# Swapping nanobody residues against a RelE/StbE toxin

The target is a RelE/StbE family addiction module toxin from the Patescibacteria group: MQNKYFVYIPKKPRKSVIKIPQPWQKRILDVLTALETNPFLGEKMHADMADRRKIVIWPYRIIYRIKEKEGIIEVLEIDHRQNMPYK

The starting nanobody: QVQLVESGGGLVQAGDSLRLSCAASGRTFSNYAIAWFRQAPGKEREFVAAISWSSGSTYYADSVRGRFTISKDNAKNTVNLRMNSLKSEDTAIYYCAAIEFVFGPPIRSADDYDYWGQGTQVTVSS

Here is the predicted structure of the unmutated complex.
């Protein structure tokens, strides 16, 4: 049985999504909706970010983590790949 | 931009029913959560009820359990709050609030809501 997770987008990544032009904004929102029933869709990250997962919707990237005990997916970052300050 | 207009407030007697409506205009509401908050004189704004637009799931404060029903009308772009068995402690200004890009349960903290109506007064006399 799949549990339905709740996707939480804090104010900062929410402001980022608002500024993303179509059609990428819709594609991002569709993926976030899919996380409600498919929380492990994203690729597990490595090293000091191993508690996080990423999804690439070129040219954008979503970084999130799963709070399993709370049934919450917390979106940490939605940003253009070329604006990444690391890696 | 989103504009919210509340309607349906008024003066009623304890035990009466009242229906509030929140009309939204501007953007589409497929990705919004809509909540009602209320503020009594001398108190902080408190969560009353919310609906997740994407799932349609509803959420209520304990103080209104079993008495209030929140619903949405996609065709009219409105959210309604049916208030039954009203009590004097329900007297407050009722605010409709919206937040974009919420998936899952609507947020209960007023500080997270981006858009607010001007409020509608509900007064319940004994």
């Amino acid at each position: 049985m799949q549990n339905k997770y709740f996707v939480y987008i804090p104010k900062k990544p929410r402001k980022s999504v608002i500024k993303i032009p179509q059609p990428w904004q819709k594609r991002i929102l569709d993926v976030l909706t899919a996380l409600e029933t498919n929380p492990f869709l994203g690729e597990k990250m490595h090293a000091d970010m191993a508690d996080r997962r990423k999804i690439v919707i070129w040219p954008y990237r979503i970084i999130y983590r799963i709070k399993e005990k709370e049934g919450i997916i917390e979106v940490l970052e939605i940003d253009h790949r070329q604006n990444m300050p690391y890696k | 931009q989103v504009q919210l207009v509340e309607s349906g407030g008024g003066l009623v007697q304890a035990g009466d029913s009242l229906r509030l409506s929140c009309a939204a205009s501007g953007r589409t509401f497929s990705n919004y959560a809509i909540a009602w908050f209320r503020q009594a004189p001398g108190k902080e704004r408190e969560f009353v009820a919310a609906i997740s637009w994407s799932s349609g799931s509803t959420y209520y404060a304990d103080s209104v359990r079993g008495r209030f029903t929140i619903s949405k009308d996609n065709a009219k772009n409105t959210v309604n709050l049916r208030m039954n068995s009203l009590k004097s402690e329900d007297t407050a200004i009722y605010y409709c609030a919206a937040i974009e890009f919420v998936f899952g349960p609507p947020i209960r903290s007023a500080d997270d809501y981006d858009y607010w109506g001007q409020g509608t007064q509900v007064t319940v006399s004994s």

The site combines a target strand (Phe6 to Tyr8), loop residue Ile9, and helical residues between Lys11 and Glu36. Swapped residues always belong to the nanobody, and their contact partners to the target. Numbering is sequential along each chain, not an antibody scheme. All structures and outcomes come from comparing computational predictions, not from measurements.

## Glutamine in place of Ile107

Ile107, in CDR3, rests against target Tyr8. The swap is predicted to be neutral, so the starting sequence remains the working design. Glutamine only grazes Tyr8 and Ile9, suggesting that this hydrophobic contact is dispensable here.

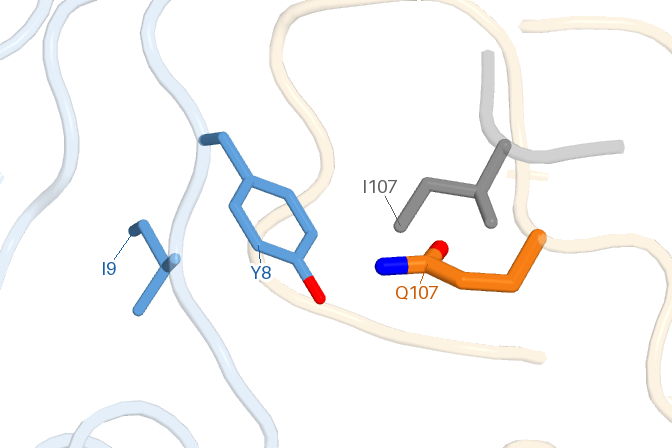
Glutamine in place of Ile107 near target Tyr8 and Ile9, with the old side chain gray, the new orange and the target blue. In every panel, a dashed line is a polar contact in that particular model; the description keeps to bonds found in a majority of the models.

## Valine in place of Phe101, isoleucine in place of Phe103, glutamate in place of Asp112

Within CDR3, Phe101 covers target Arg14, Val17, Ile18, Gln25 and Leu29. Phe103 meets Val7, Ile9, Leu29, Leu32 and Thr33, while Asp112 makes a backbone hydrogen bond with Arg14.

This mutant is expected to enhance affinity greatly and becomes the working design. Val101 keeps Arg14 and Leu29, and Ile103 trades Leu29 for Glu36. Glu112 adds a salt bridge to Arg14, plus packing and a hydrogen bond with Tyr8. Glutamate's longer reach plausibly helps, though no swap is isolated.

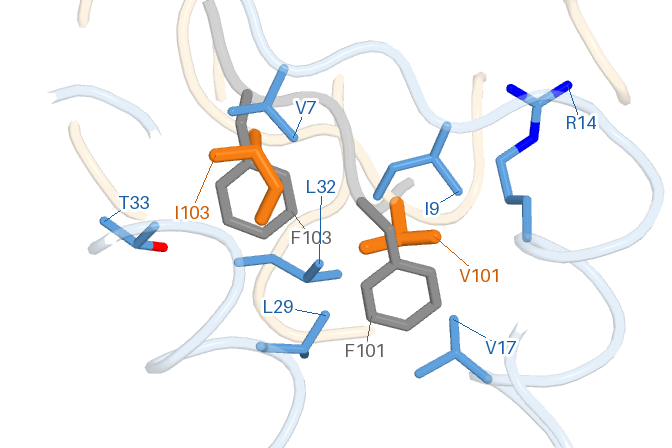
Isoleucine in place of Phe103 and valine in place of Phe101, near target Val7, Ile9, Arg14 and Leu29.

## Lysine in place of Arg27, leucine in place of Glu100, proline in place of Tyr113

CDR1's Arg27 has no steady partner. In CDR3, Glu100 salt-bridges target Lys15 and touches Ile18, while Tyr113 grazes Lys11. The combination is predicted to be very damaging and is dropped. No reliable binding arrangement emerges, so contacts cannot explain why.

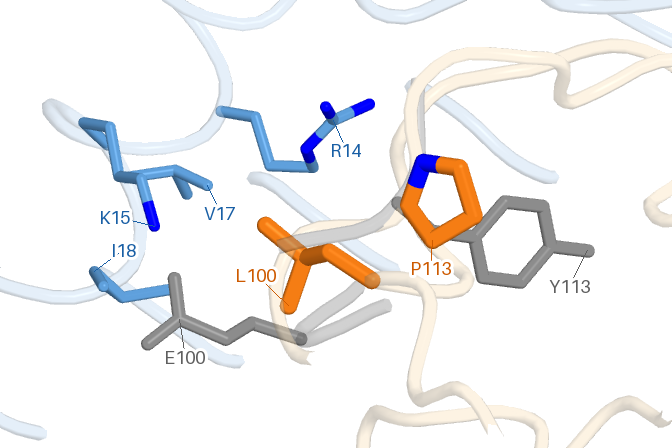
Leucine in place of Glu100 and proline in place of Tyr113, overlaid on the earlier pose near target Lys15 and Ile18.

## Lysine in place of Arg27, serine in place of Phe29, leucine in place of Glu100

Two swaps return, joined by one at CDR1's Phe29, which leans on target Ile18. Predicted to be beneficial, all three enter the working design.

Lys27 and Leu100 both contact Ile18, and Lys27 hydrogen-bonds to its backbone. Ser29 only skims the target, and Val101 exchanges Leu29 for Val17. The new fit around Ile18 may outweigh the lost salt bridge.

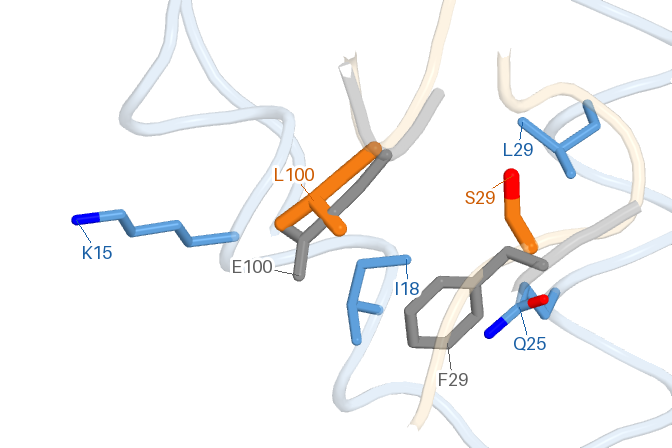
Leucine in place of Glu100 and serine in place of Phe29, near target Lys15, Ile18, Gln25 and Leu29.

## Proline in place of Tyr113

Tyr113 still only brushes target Lys11. Alone, this swap is predicted to be advantageous, and it is kept. Pro113 makes a backbone hydrogen bond with Lys11, Val101 gains Ile9, and Asp114 settles against Arg14. Proline may stiffen CDR3 in a suitable shape.

The working design now differs from the rejected proline mutant only by serine in place of Phe29, so that swap matters in this background.

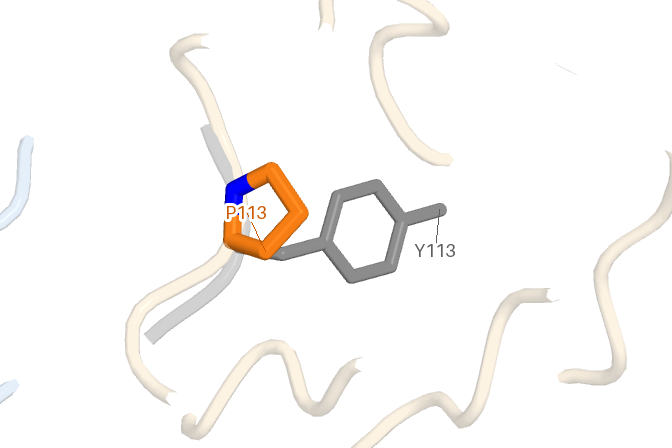
Proline in place of Tyr113, with no target residue close enough to draw.

## Threonine in place of Ile103, tryptophan in place of Glu112, glutamate in place of Pro113

Ile103 sits against target Val7, Ile9, Leu32 and Glu36, Glu112 holds Tyr8 and Arg14, and Pro113 bonds with Lys11. The mutant is expected to reduce affinity sharply and is discarded.

The pose changes: Thr103 meets only Thr33, Trp112 lies across Ile9, Arg14, Val17 and Ile18, and Glu113 grazes Arg14. Losing both hydrophobic packing and a salt bridge probably contributes.

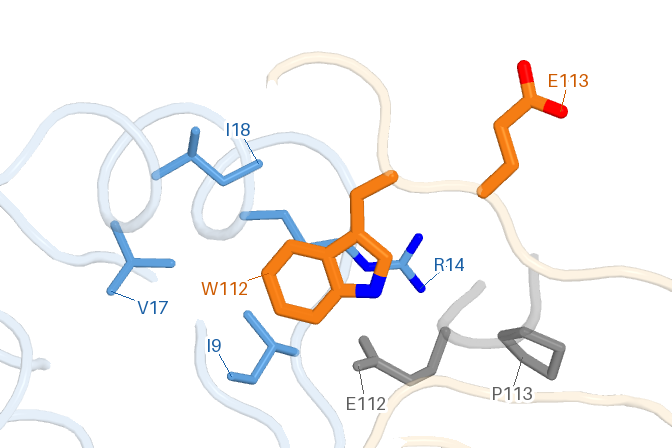
Tryptophan in place of Glu112 and glutamate in place of Pro113 near target Ile9 and Arg14, with the old binder overlaid on the new pose.

## Leucine in place of Asn31

Asn31, in CDR1, contacts target Leu29. This single swap is predicted to be strongly deleterious, so asparagine stays. The mutant cannot be placed confidently. Despite its hydrophobic partner, asparagine may be needed for loop shape, though the contacts don't establish that.

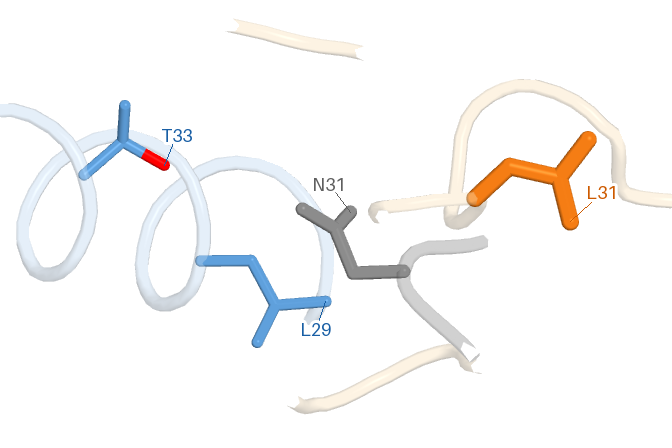
Leucine in place of Asn31, near target Leu29 and Thr33.

## Alanine in place of Ser30, tryptophan in place of Ile103, valine in place of Ile107

Ser30 skims target Gln25 and Leu29, Ile103 occupies the patch around Val7, and Ile107 contacts Phe6 and Tyr8. Predicted to be highly damaging, these swaps are rejected.

Trp103 adds Leu29 and a hydrogen bond to Thr33, but Asn31 loses Leu29 and Val107 misses Phe6. The bulky indole may displace useful contacts.

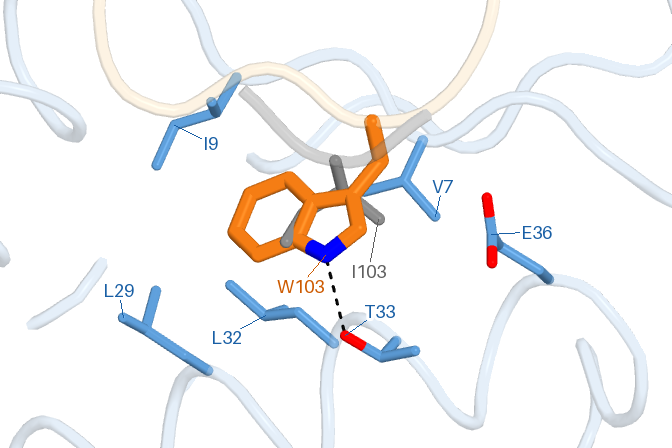
Tryptophan in place of Ile103, near target Val7, Leu29, Leu32 and Thr33.

## Tyrosine in place of Ser29, isoleucine in place of Val101, threonine in place of Asp111

Ser29 grazes target Ile18, Gln25 and Leu29. Val101 touches Ile9, Arg14 and Val17, and Asp111 makes a backbone hydrogen bond with Lys11. The set is expected to reduce affinity greatly and is dropped. Without a dependable pose, crowding by the larger side chains is only a guess.

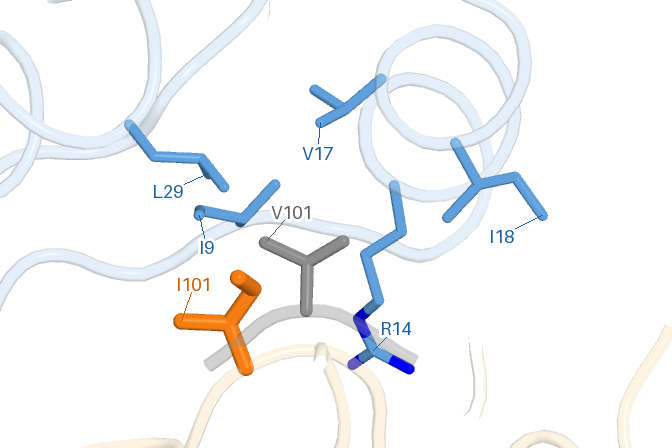
Isoleucine in place of Val101, overlaid on the earlier pose near target Ile9, Arg14 and Val17.

## Glutamine in place of Ile103, tyrosine in place of Glu112, phenylalanine in place of Asp114

Ile103 covers the patch around target Val7, and both acids salt-bridge Arg14. This mutant is predicted to be severely deleterious and is not kept. Its placement is uncertain, plausibly because Arg14 loses both charge partners while a polar amide faces hydrophobic residues.

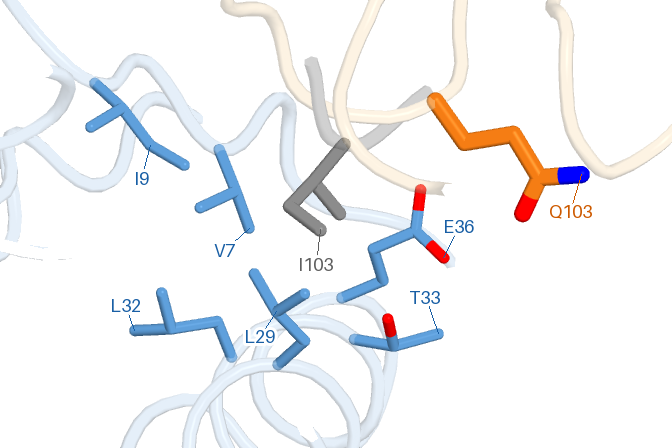
Glutamine in place of Ile103, overlaid on the earlier pose near target Val7, Ile9 and Leu32.

## Leucine in place of Ile99, alanine in place of Pro105, lysine in place of Asp111

Ile99 rests on target Arg14, Pro105 brushes Phe6, and Asp111 bonds with Lys11. The swaps are predicted to be damaging and are left out. Leu99 loses Arg14, while Ala105 still brushes Phe6. Lys111 keeps the backbone bond, but its positive charge may be unwelcome near Lys11.

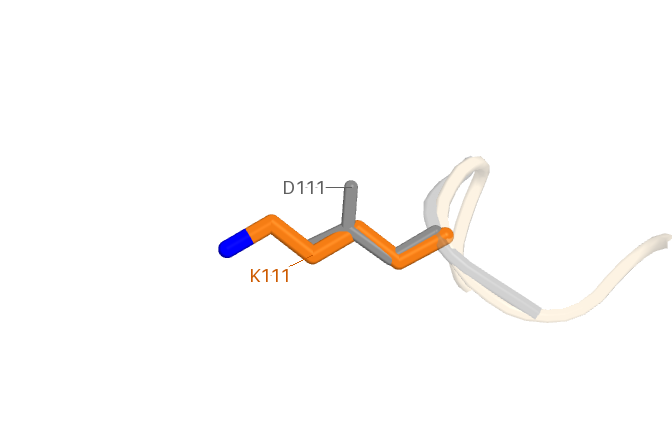
Lysine in place of Asp111, with no target residue close enough to draw.

## Tryptophan in place of Ile99, leucine in place of Gly104, valine in place of Ile107

Ile99 meets target Arg14, Gly104 grazes Glu36, and Ile107 lies against Phe6 and Tyr8. Expected to reduce affinity substantially, the mutant is set aside. No trustworthy complex is modelled, though added bulk or lost glycine flexibility could distort CDR3.

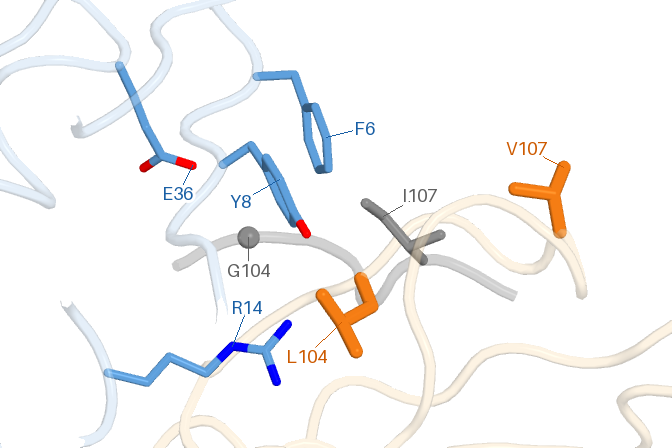
Leucine in place of Gly104 and valine in place of Ile107, overlaid on the earlier pose near target Phe6, Tyr8 and Glu36.

## Aspartate in place of Ser30, alanine in place of Ile107, proline in place of Asp114

Ser30 skims target Gln25 and Leu29, Ile107 contacts the strand's aromatics, and Asp114 pairs with Arg14. The combination is predicted to be very deleterious and is discarded. The pose is unresolved, with the missing Asp114 charge one possible cause.

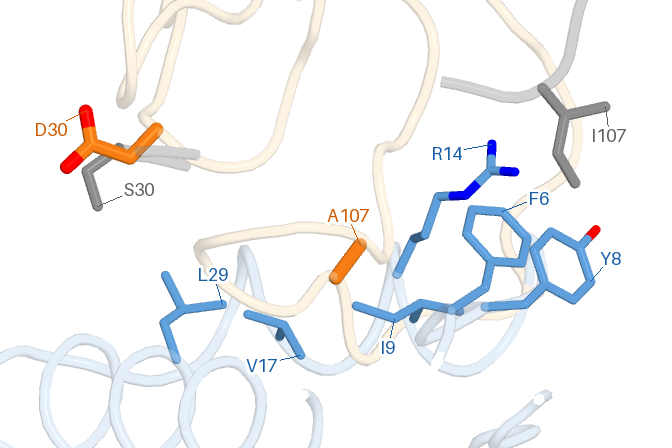
Alanine in place of Ile107 and aspartate in place of Ser30, overlaid on the earlier pose near target Phe6, Tyr8 and Leu29.

## Glycine in place of Ser30, tyrosine in place of Val101, lysine in place of Pro105

Ser30 and Pro105 make glancing contacts, whereas Val101 nestles against target Ile9, Arg14 and Val17. These swaps are predicted to be strongly damaging and are rejected.

Tyr101 loses Ile9 but reaches Ile18, Gln25 and Leu29, hydrogen-bonding to Gln25, and Lys105 leans on Phe6. The wider contacts don't explain the result, although altered loop shape might.

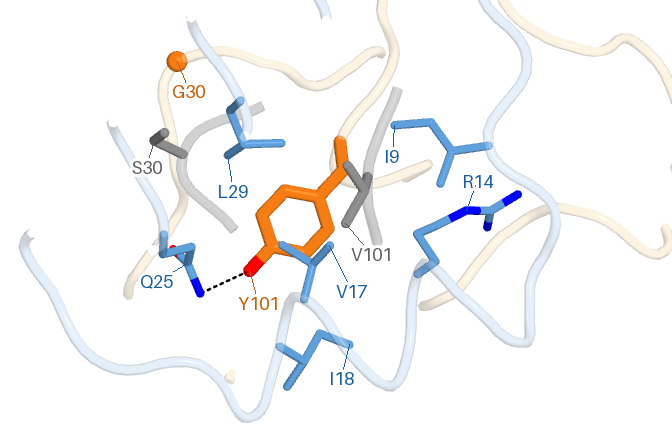
Tyrosine in place of Val101 and glycine in place of Ser30, near target Ile9, Ile18, Gln25 and Leu29.

## Arginine in place of Lys27, arginine in place of Gly104, tyrosine in place of Pro113

Lys27 now only grazes target Ile18, Gly104 skims Glu36, and Pro113 bonds with Lys11. The mutant is expected to reduce affinity markedly and is dropped.

Arg104 contacts Phe6, Ile107 loses both aromatics, Val101 loses Ile9, and Tyr113 lacks the Lys11 bond. Together, the swaps may pull CDR3 off the strand.

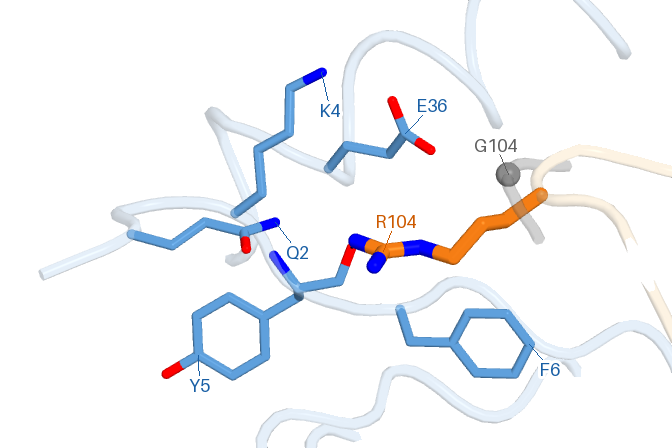
Arginine in place of Gly104, near target Lys4, Tyr5, Phe6 and Glu36.

## Threonine in place of Asp114

Asp114 lies against target Arg14 and salt-bridges it. Threonine is predicted to be highly deleterious, so aspartate stays. No convincing pose remains, suggesting that a neutral hydroxyl cannot replace this charge pairing.

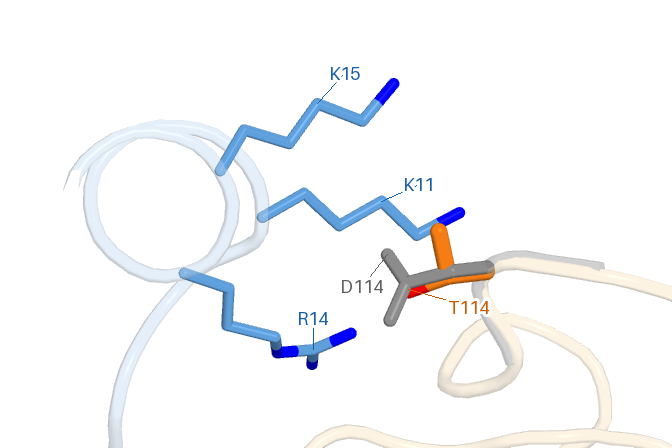
Threonine in place of Asp114, overlaid on the earlier pose near target Lys11, Arg14 and Lys15.

## What this target wants

The best design carries Lys27, Ser29, Leu100, Val101, Ile103, Glu112 and Pro113: QVQLVESGGGLVQAGDSLRLSCAASGKTSSNYAIAWFRQAPGKEREFVAAISWSSGSTYYADSVRGRFTISKDNAKNTVNLRMNSLKSEDTAIYYCAAILVVIGPPIRSADEPDYWGQGTQVTVSS

Its interface is confidently modelled, and the swaps together are expected to enhance affinity greatly over the start.

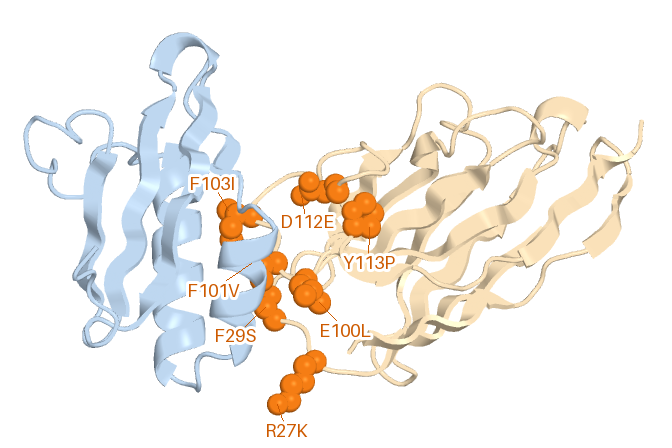
The final complex, with the target pale blue, the binder pale orange and changed side chains as orange spheres.

The predictions favor a CDR3 that surrounds target Arg14 with two acids, Glu112 and Asp114, supported by Ile99. They favor compact aliphatic side chains on the hydrophobic surface: Leu100 against Ile18, Val101 against Ile9 and Val17, and Ile103 against Val7 and Leu32. Ile107 covers Phe6 and Tyr8, although glutamine is tolerated in the starting background. Asp111 and Pro113 provide backbone bonds with Lys11, and CDR1 does best with small Ser29 and polar Asn31.

They argue against leucine at binder position 31 and threonine at 114. Bulky residues at 101, 103 or 104 also look best avoided, though that evidence comes only from combined swaps.